# Substitutions in a minibinder against an OmpR/PhoB-type domain

The target was an OmpR/PhoB-type domain-containing protein from Paenibacillus.

Target sequence: MSENIKNVTFLRDHCYVDFDRAIFVNHDLPCALSRIETSLLTCLVSKLGHIVTYGELIIFVTEPITPNELHVHMSRIRKKIEDKSTSNNLISVRGVGYILIST

Starting binder sequence: MSEVERIARRYAREAERHAEAGNSREFHSIAQEMKRLVERYEGDPRIYRLARSKLEQMAEAVDKHYELQAERAARRSSQ

This is the structural model for those sequences.
């Protein structure tokens, strides 16, 4: 693992997103993130702990996505970052948007 | 009003119509053009603030669409 960690965000102990490599690392185990997933996570991190609305997310990404597609991508992110032993760091606020939290 | 300001206002109006109509591809195309305007005019505070304001309006149009859909879903669930 590179000593350069400038563009990483920890979601919980030993679990972080590396935006330069487009991976989520869970206790040293990397999981690849798609271009869309990385873009959505970048947007969520910019307002970490605060609601990011659907419109903000859709405007931010570089590819056209529909409302339904947004939810599919978010579900995929949730599955990649989830931990069987803890609550997921990605909170859905139905009808409004999403919150990414650090614990 | 400058030509760039007229373009930004036109883009916002067109994008809002597409958001309301569910034309995601067309909305995205305009959003990309507007983001390019914001980047190009970072050094001109008046144009930059206008373009950013219009992007916010476009995001709000999408949010309004989602809010209405959420209300419809809640009503179906509570029947």
């Amino acid at each position: 693992m590179s000593e350069n960690i400038k563009n990483v965000t920890f979601l919980r102990d030993h679990c972080y997103v590396d935006f330069d490599r487009a991976i989520f690392v869970n206790h040293d185990l990397p999981c690849a993130l798609s271009r869309i997933e990385t873009s959505l996570l970048t947007c969520l991190v910019s307002k970490l702990g605060h609601i990011v609305t659907y419109g903000e997310l859709i405007i931010f990404v570089t590819e056209p996505i529909t409302p339904n597609e947004l939810h599919v991508h978010m579900s995929r992110i949730r599955k990649k970052i989830e931990d069987k032993s803890t609550s997921n760091n990605l909170i859905s606020v139905r009808g409004v948007g999403y919150i990414l939290i650090s614990t | 009003m400058s030509e760039v300001e007229r373009i930004a206002r036109r883009y916002a109006r067109e994008a809002e119509r597409h958001a309301e109509a569910g034309n995601s591809r067309e909305f995205h195309s305009i959003a990309q053009e507007m983001k390019r305007l914001v980047e190009r005019y970072e050094g001109d505070p008046r144009i930059y603030r206008l373009a950013r304001s219009k992007l916010e309006q476009m995001a709000e149009a999408v949010d309004k669409h989602y809010e209405l859909q959420a209300e419809r879903a809640a009503r179906r669930s509570s029947q």

All structures and outcomes described here were computed predictions, unverified by experiment.

1. D63E with Y66N gave far weaker predicted binding than the starting design. In binder helix 3, Asp63 had hydrogen-bonded to target Thr53 and the Gly55 backbone, while Tyr66 had lain against target Tyr54 and Pro67. The candidate could not be placed reliably on the target, and neither substitution could be blamed alone.

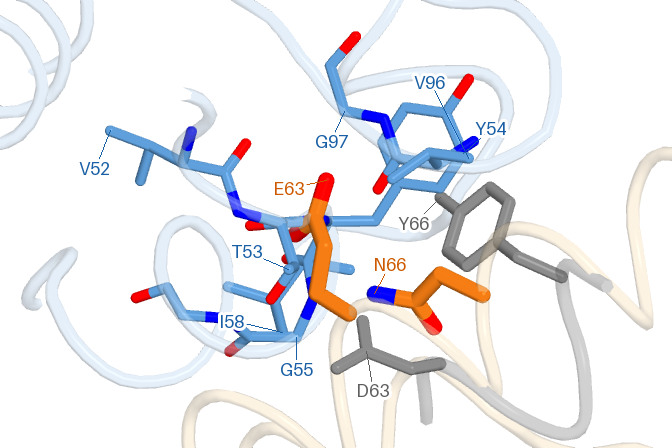
D63E and Y66N are overlaid on the earlier pose near target Thr53, Tyr54 and Gly55, with old side chains gray, new ones orange and target residues blue. The close-ups each come from a single predicted structure, whose polar contacts are dashed; some don't hold up in repeat predictions, and the text doesn't count them.

2. According to the model, H28Y likely diminished binding. Like the histidine in helix 2, the tyrosine touched target Thr62, Glu63 and Pro64 and hydrogen-bonded to the Thr62 backbone, so the contacts did not explain the loss.

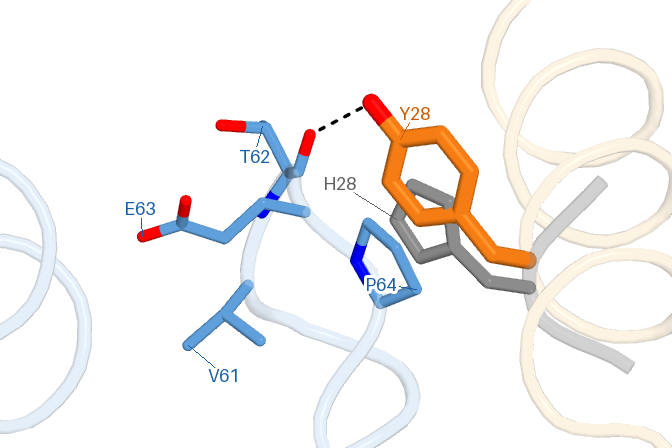
H28Y is shown beside target Val61, Thr62, Glu63 and Pro64.

3. The predicted affinity conferred by A70L far exceeded that of the starting design. Ala70, in binder helix 3, had made no lasting contact. Leucine grazed target His71, and binder Lys35 gained contact with target Ile59. The larger nonpolar side chain may have helped seat the helix, though these changes were modest for such a gain. This candidate became the working design.

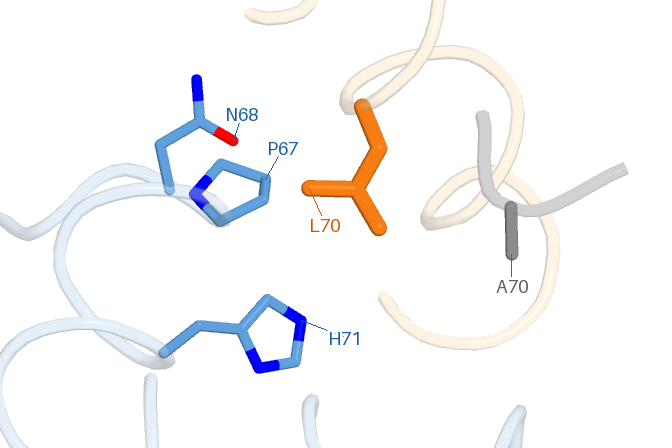
A70L is shown near target Pro67, Asn68 and His71, with the old binder overlaid on the new pose.

4. Against the working design, Q69M was predicted to bind more weakly. Methionine reached from helix 3 to target Pro67, whereas the glutamine had no regular partner at this stage. An added contact thus did not guarantee a better design.

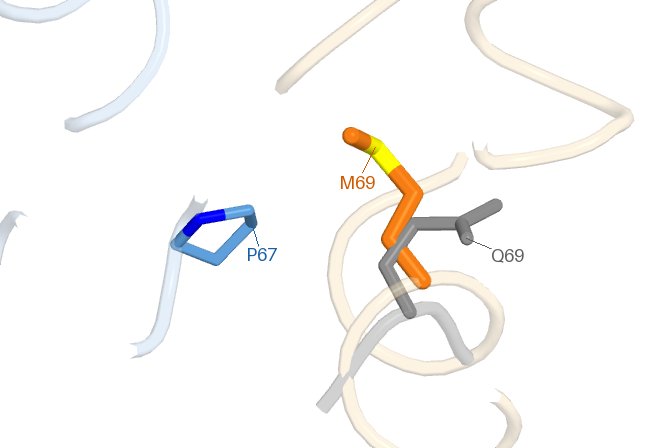
Q69M is shown beside target Pro67.

5. The model indicated that L68T likely enhanced binding. Neither residue at this helix 3 position kept contact with the target, and binder Asp63 lost a hydrogen bond to the backbone of target Tyr54. The contacts left the gain unexplained. L68T joined A70L in the working design.

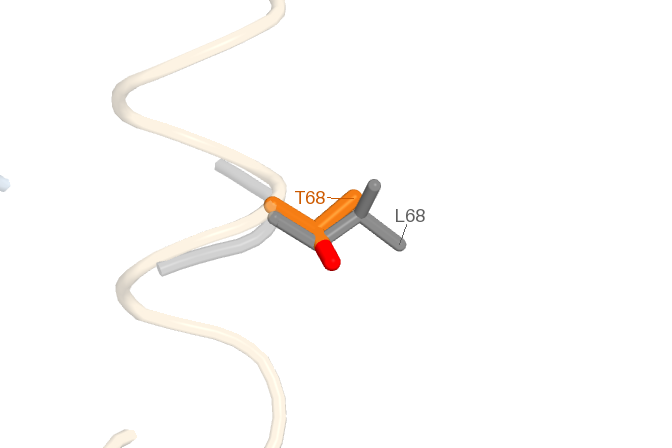
L68T is shown with no target residue close enough to draw.

6. With L55P, computed affinity trailed far behind that of the working design. Binder Leu55 had rested against target Ile59, and the candidate had no dependable bound arrangement. Proline lacks the backbone hydrogen needed for helical bonding, so it may have distorted helix 3 besides removing a hydrophobic contact.

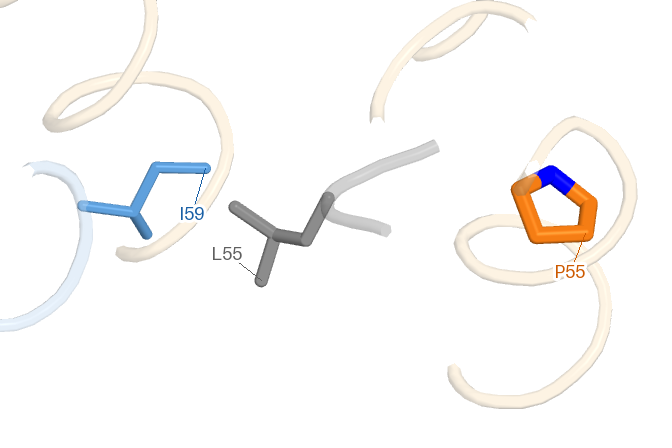
L55P is overlaid on the earlier pose beside target Ile59.

7. Q69I was far weaker in predicted binding than the working design. Binder Gln69 by now touched target Pro67, but isoleucine did not, and binder Leu70 lost contact with target Pro67 and Asn68. New hydrogen bonds from binder His28 to the target backbone did not compensate. Branching near the backbone may have unsettled this end of helix 3, although unbranched methionine had also fallen short.

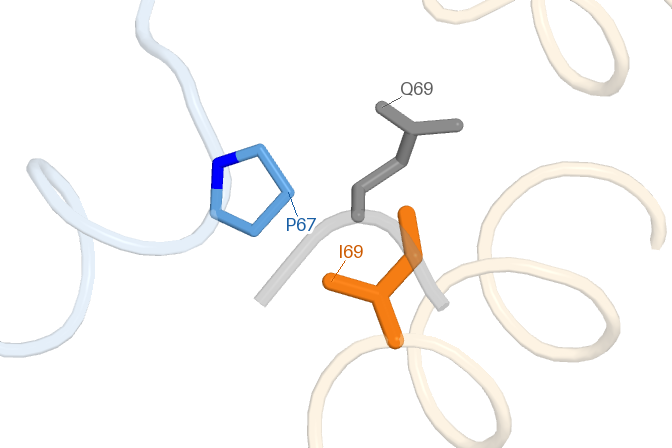
Q69I is shown near target Pro67.

8. In the model, V62F likely had little effect on binding. Val62, in binder helix 3, had touched only target Gly55, while phenylalanine also reached Tyr54, Ile58 and Pro67. Binder His28 and Ala31 gained contacts as Tyr66 and Leu70 lost some, perhaps cancelling the benefit. Valine was retained.

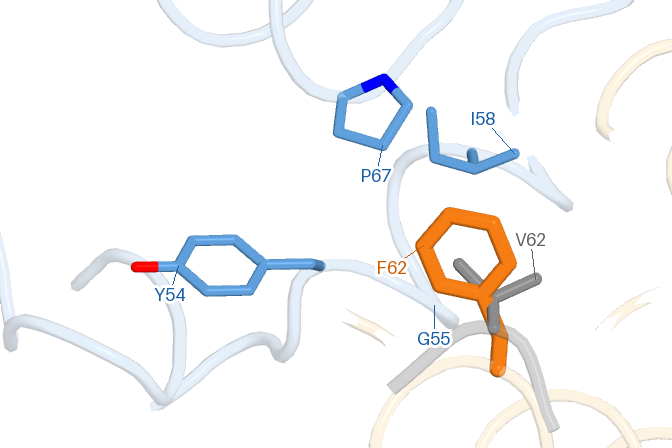
V62F is shown with target Tyr54, Gly55, Ile58 and Pro67.

9. The affinity expected from L70K fell far below that of the working design. The binder's leucine had by this stage nestled against target Pro67, Asn68 and His71, whereas lysine merely brushed target Gly95. Binder Tyr66 also lost its hydrogen bond to the backbone of target Pro67. This patch apparently suited a nonpolar side chain better than a flexible, charged one.

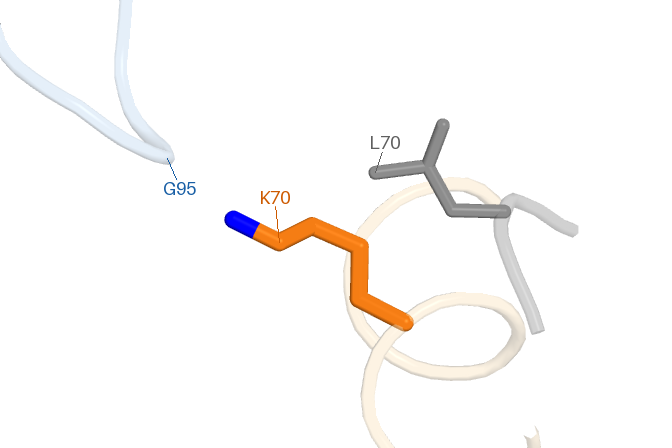
L70K is shown near target Gly95, with the old binder overlaid on the new pose.

10. S24Y with V62Y gave stronger predicted binding than the working design. In binder helix 2, Tyr24 lay against target Pro64, Ile65 and Thr66, which serine had only skimmed. Binder Tyr62 kept valine's contact with target Gly55 and added Tyr54 and Ile58. Elsewhere in the binder, His28 and Ala31 gained contacts while Tyr66 and Leu70 lost some. The rings plausibly covered more surface, but neither could be credited alone. Both were carried forward.

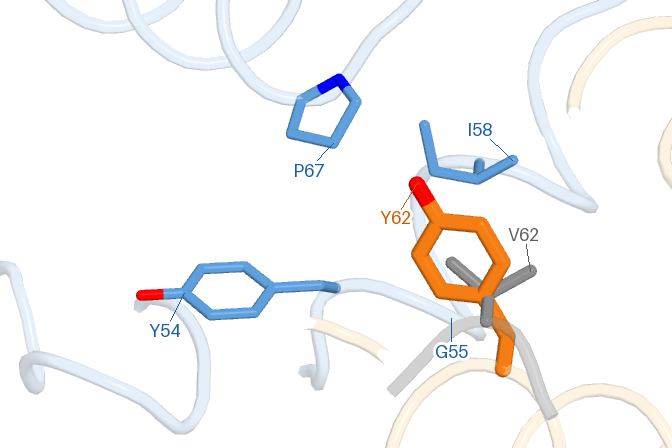
V62Y is shown with target Tyr54, Gly55, Ile58 and Pro67.

11. By the model's account, M1L with D63M likely diminished binding greatly. Binder position 1, in a loop, engaged the target with neither residue. Binder Met63 traded aspartate's hydrogen bonds for contacts with target Tyr54, Gly55 and Pro67. The binder shifted, and its Tyr24 left target Pro64 and Ile65. Loss of the polar anchor was the likelier cause, though it was not tested alone.

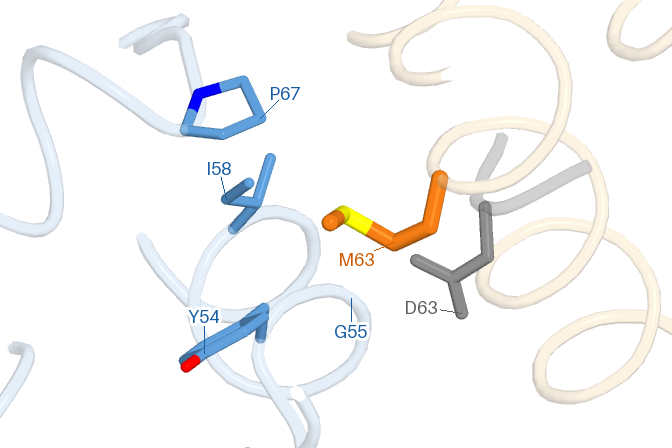
D63M is shown near target Tyr54, Gly55, Ile58 and Pro67, with the old binder overlaid on the new pose.

12. The modelled affinity of L55R with Q69R trailed that of the working design by a wide margin. Binder Arg55 still met target Ile59, but brought a charge to a hydrophobic partner. Binder Arg69 lost glutamine's contact with target Pro67, and binder Tyr24 and Arg25 parted from target Pro64. Either substitution, or both, could have been responsible.

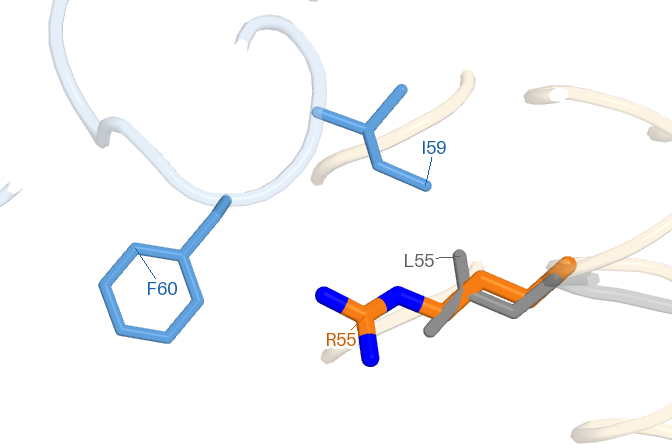
L55R is shown beside target Ile59 and Phe60.

13. A59S was about equivalent to the working design in predicted binding. Ala59, in binder helix 3, had fitted against target Gly55 and Glu56, and serine instead hydrogen-bonded to the Glu56 backbone. Either small side chain seemed acceptable, and alanine stayed.

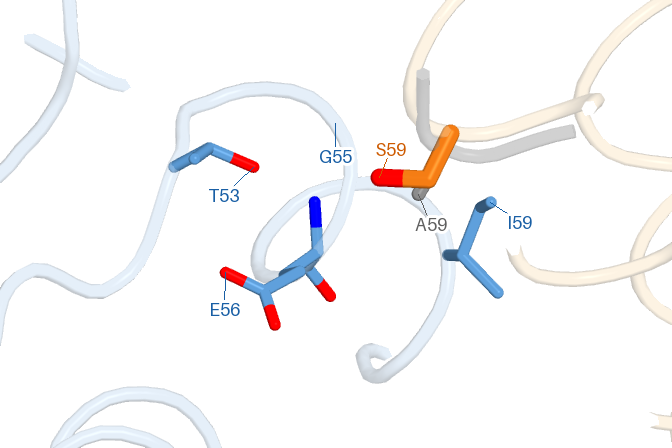
A59S is shown with target Thr53, Gly55, Glu56 and Ile59.

14. The model suggested that Y24I likely left binding much the same. Isoleucine kept the contact with target Thr66 but gave up Pro64 and Ile65, implying that the ring's full reach was dispensable. The working design kept tyrosine.

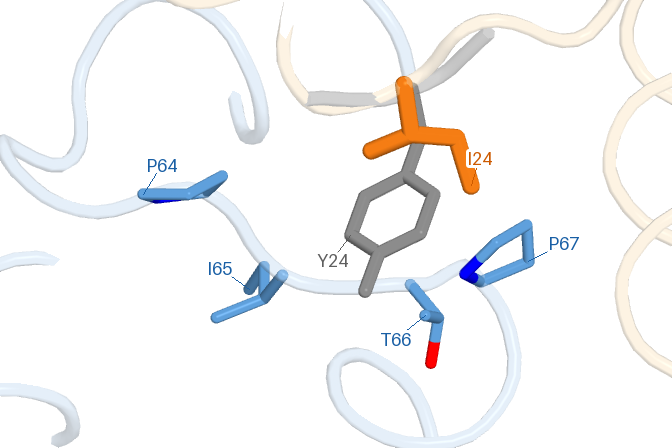
Y24I is shown beside target Pro64, Ile65, Thr66 and Pro67.

15. The predicted affinity conferred by D63N roughly equalled that of the working design. Asparagine lost the hydrogen bond to target Thr53 but bonded to the target backbone at Tyr54, Gly55 and Val96. Hydrogen bonding therefore seemed to matter more than negative charge. The substitution was not adopted.

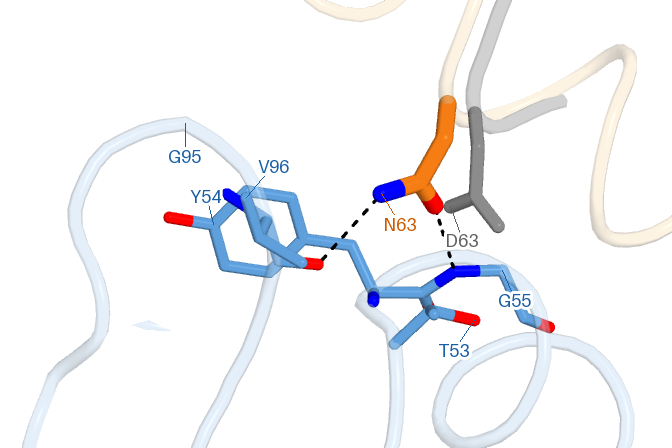
D63N is shown with target Thr53, Tyr54, Gly55 and Val96.

16. D63T with A73Y was about level with the working design in computed binding. Binder Thr63 preserved aspartate's hydrogen bonds and touched target Val96, while Tyr73 in helix 3 extended alanine's contact with target Thr66 to Pro67. Binder Glu67 gained hydrogen bonds to target Tyr54 and Gly95, and binder Tyr66 lost one to target His71. The separate effects were unknown, and neither substitution was kept.

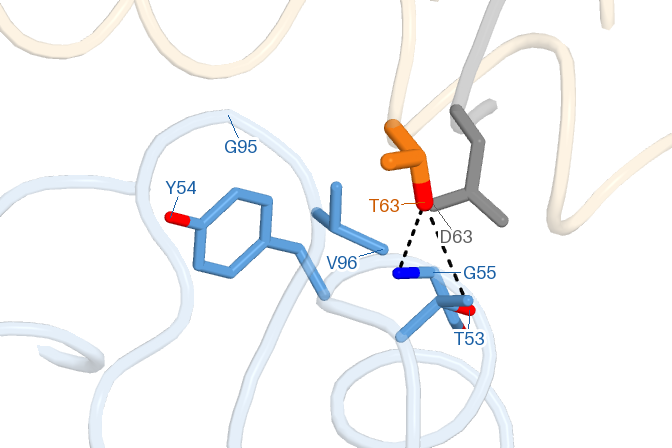
D63T is shown with target Thr53, Tyr54, Gly55 and Val96.

The best design was candidate 10, which carried S24Y, V62Y, L68T and A70L and was predicted to bind far more strongly than the starting design.

Final binder sequence: MSEVERIARRYAREAERHAEAGNYREFHSIAQEMKRLVERYEGDPRIYRLARSKLEQMAEAYDKHYETQLERAARRSSQ

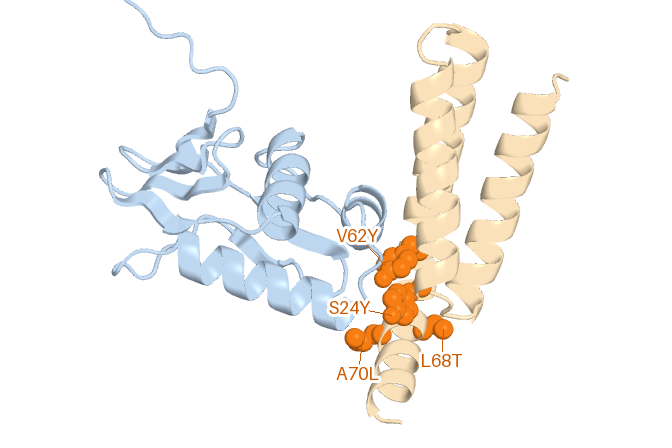
The final complex is shown with the target pale blue, the binder pale orange and the substituted side chains as orange spheres.

Overall, the predictions favored a binder that surrounded target Ile59 with nonpolar Phe27, Ala31 and Leu55, while its His28, Gln32 and Lys35 hydrogen-bonded to the nearby target backbone. Around target Gly55, they favored a small residue at binder position 59 and a short hydrogen-bonding one at 63. Around target Pro67, the preferred binder residues were Gln69 and hydrophobic Leu70, alongside Tyr66. Tyrosines at binder positions 24 and 62 helped as a pair, although isoleucine served about as well at 24, and Thr68 helped without a steady target contact.

The predictions argued against proline at binder position 55, lysine at 70, tyrosine at 28, and methionine or isoleucine at 69. Longer side chains at 63, asparagine at 66 and arginine at 55 or 69 were also disfavored, though they were tried only in paired substitutions.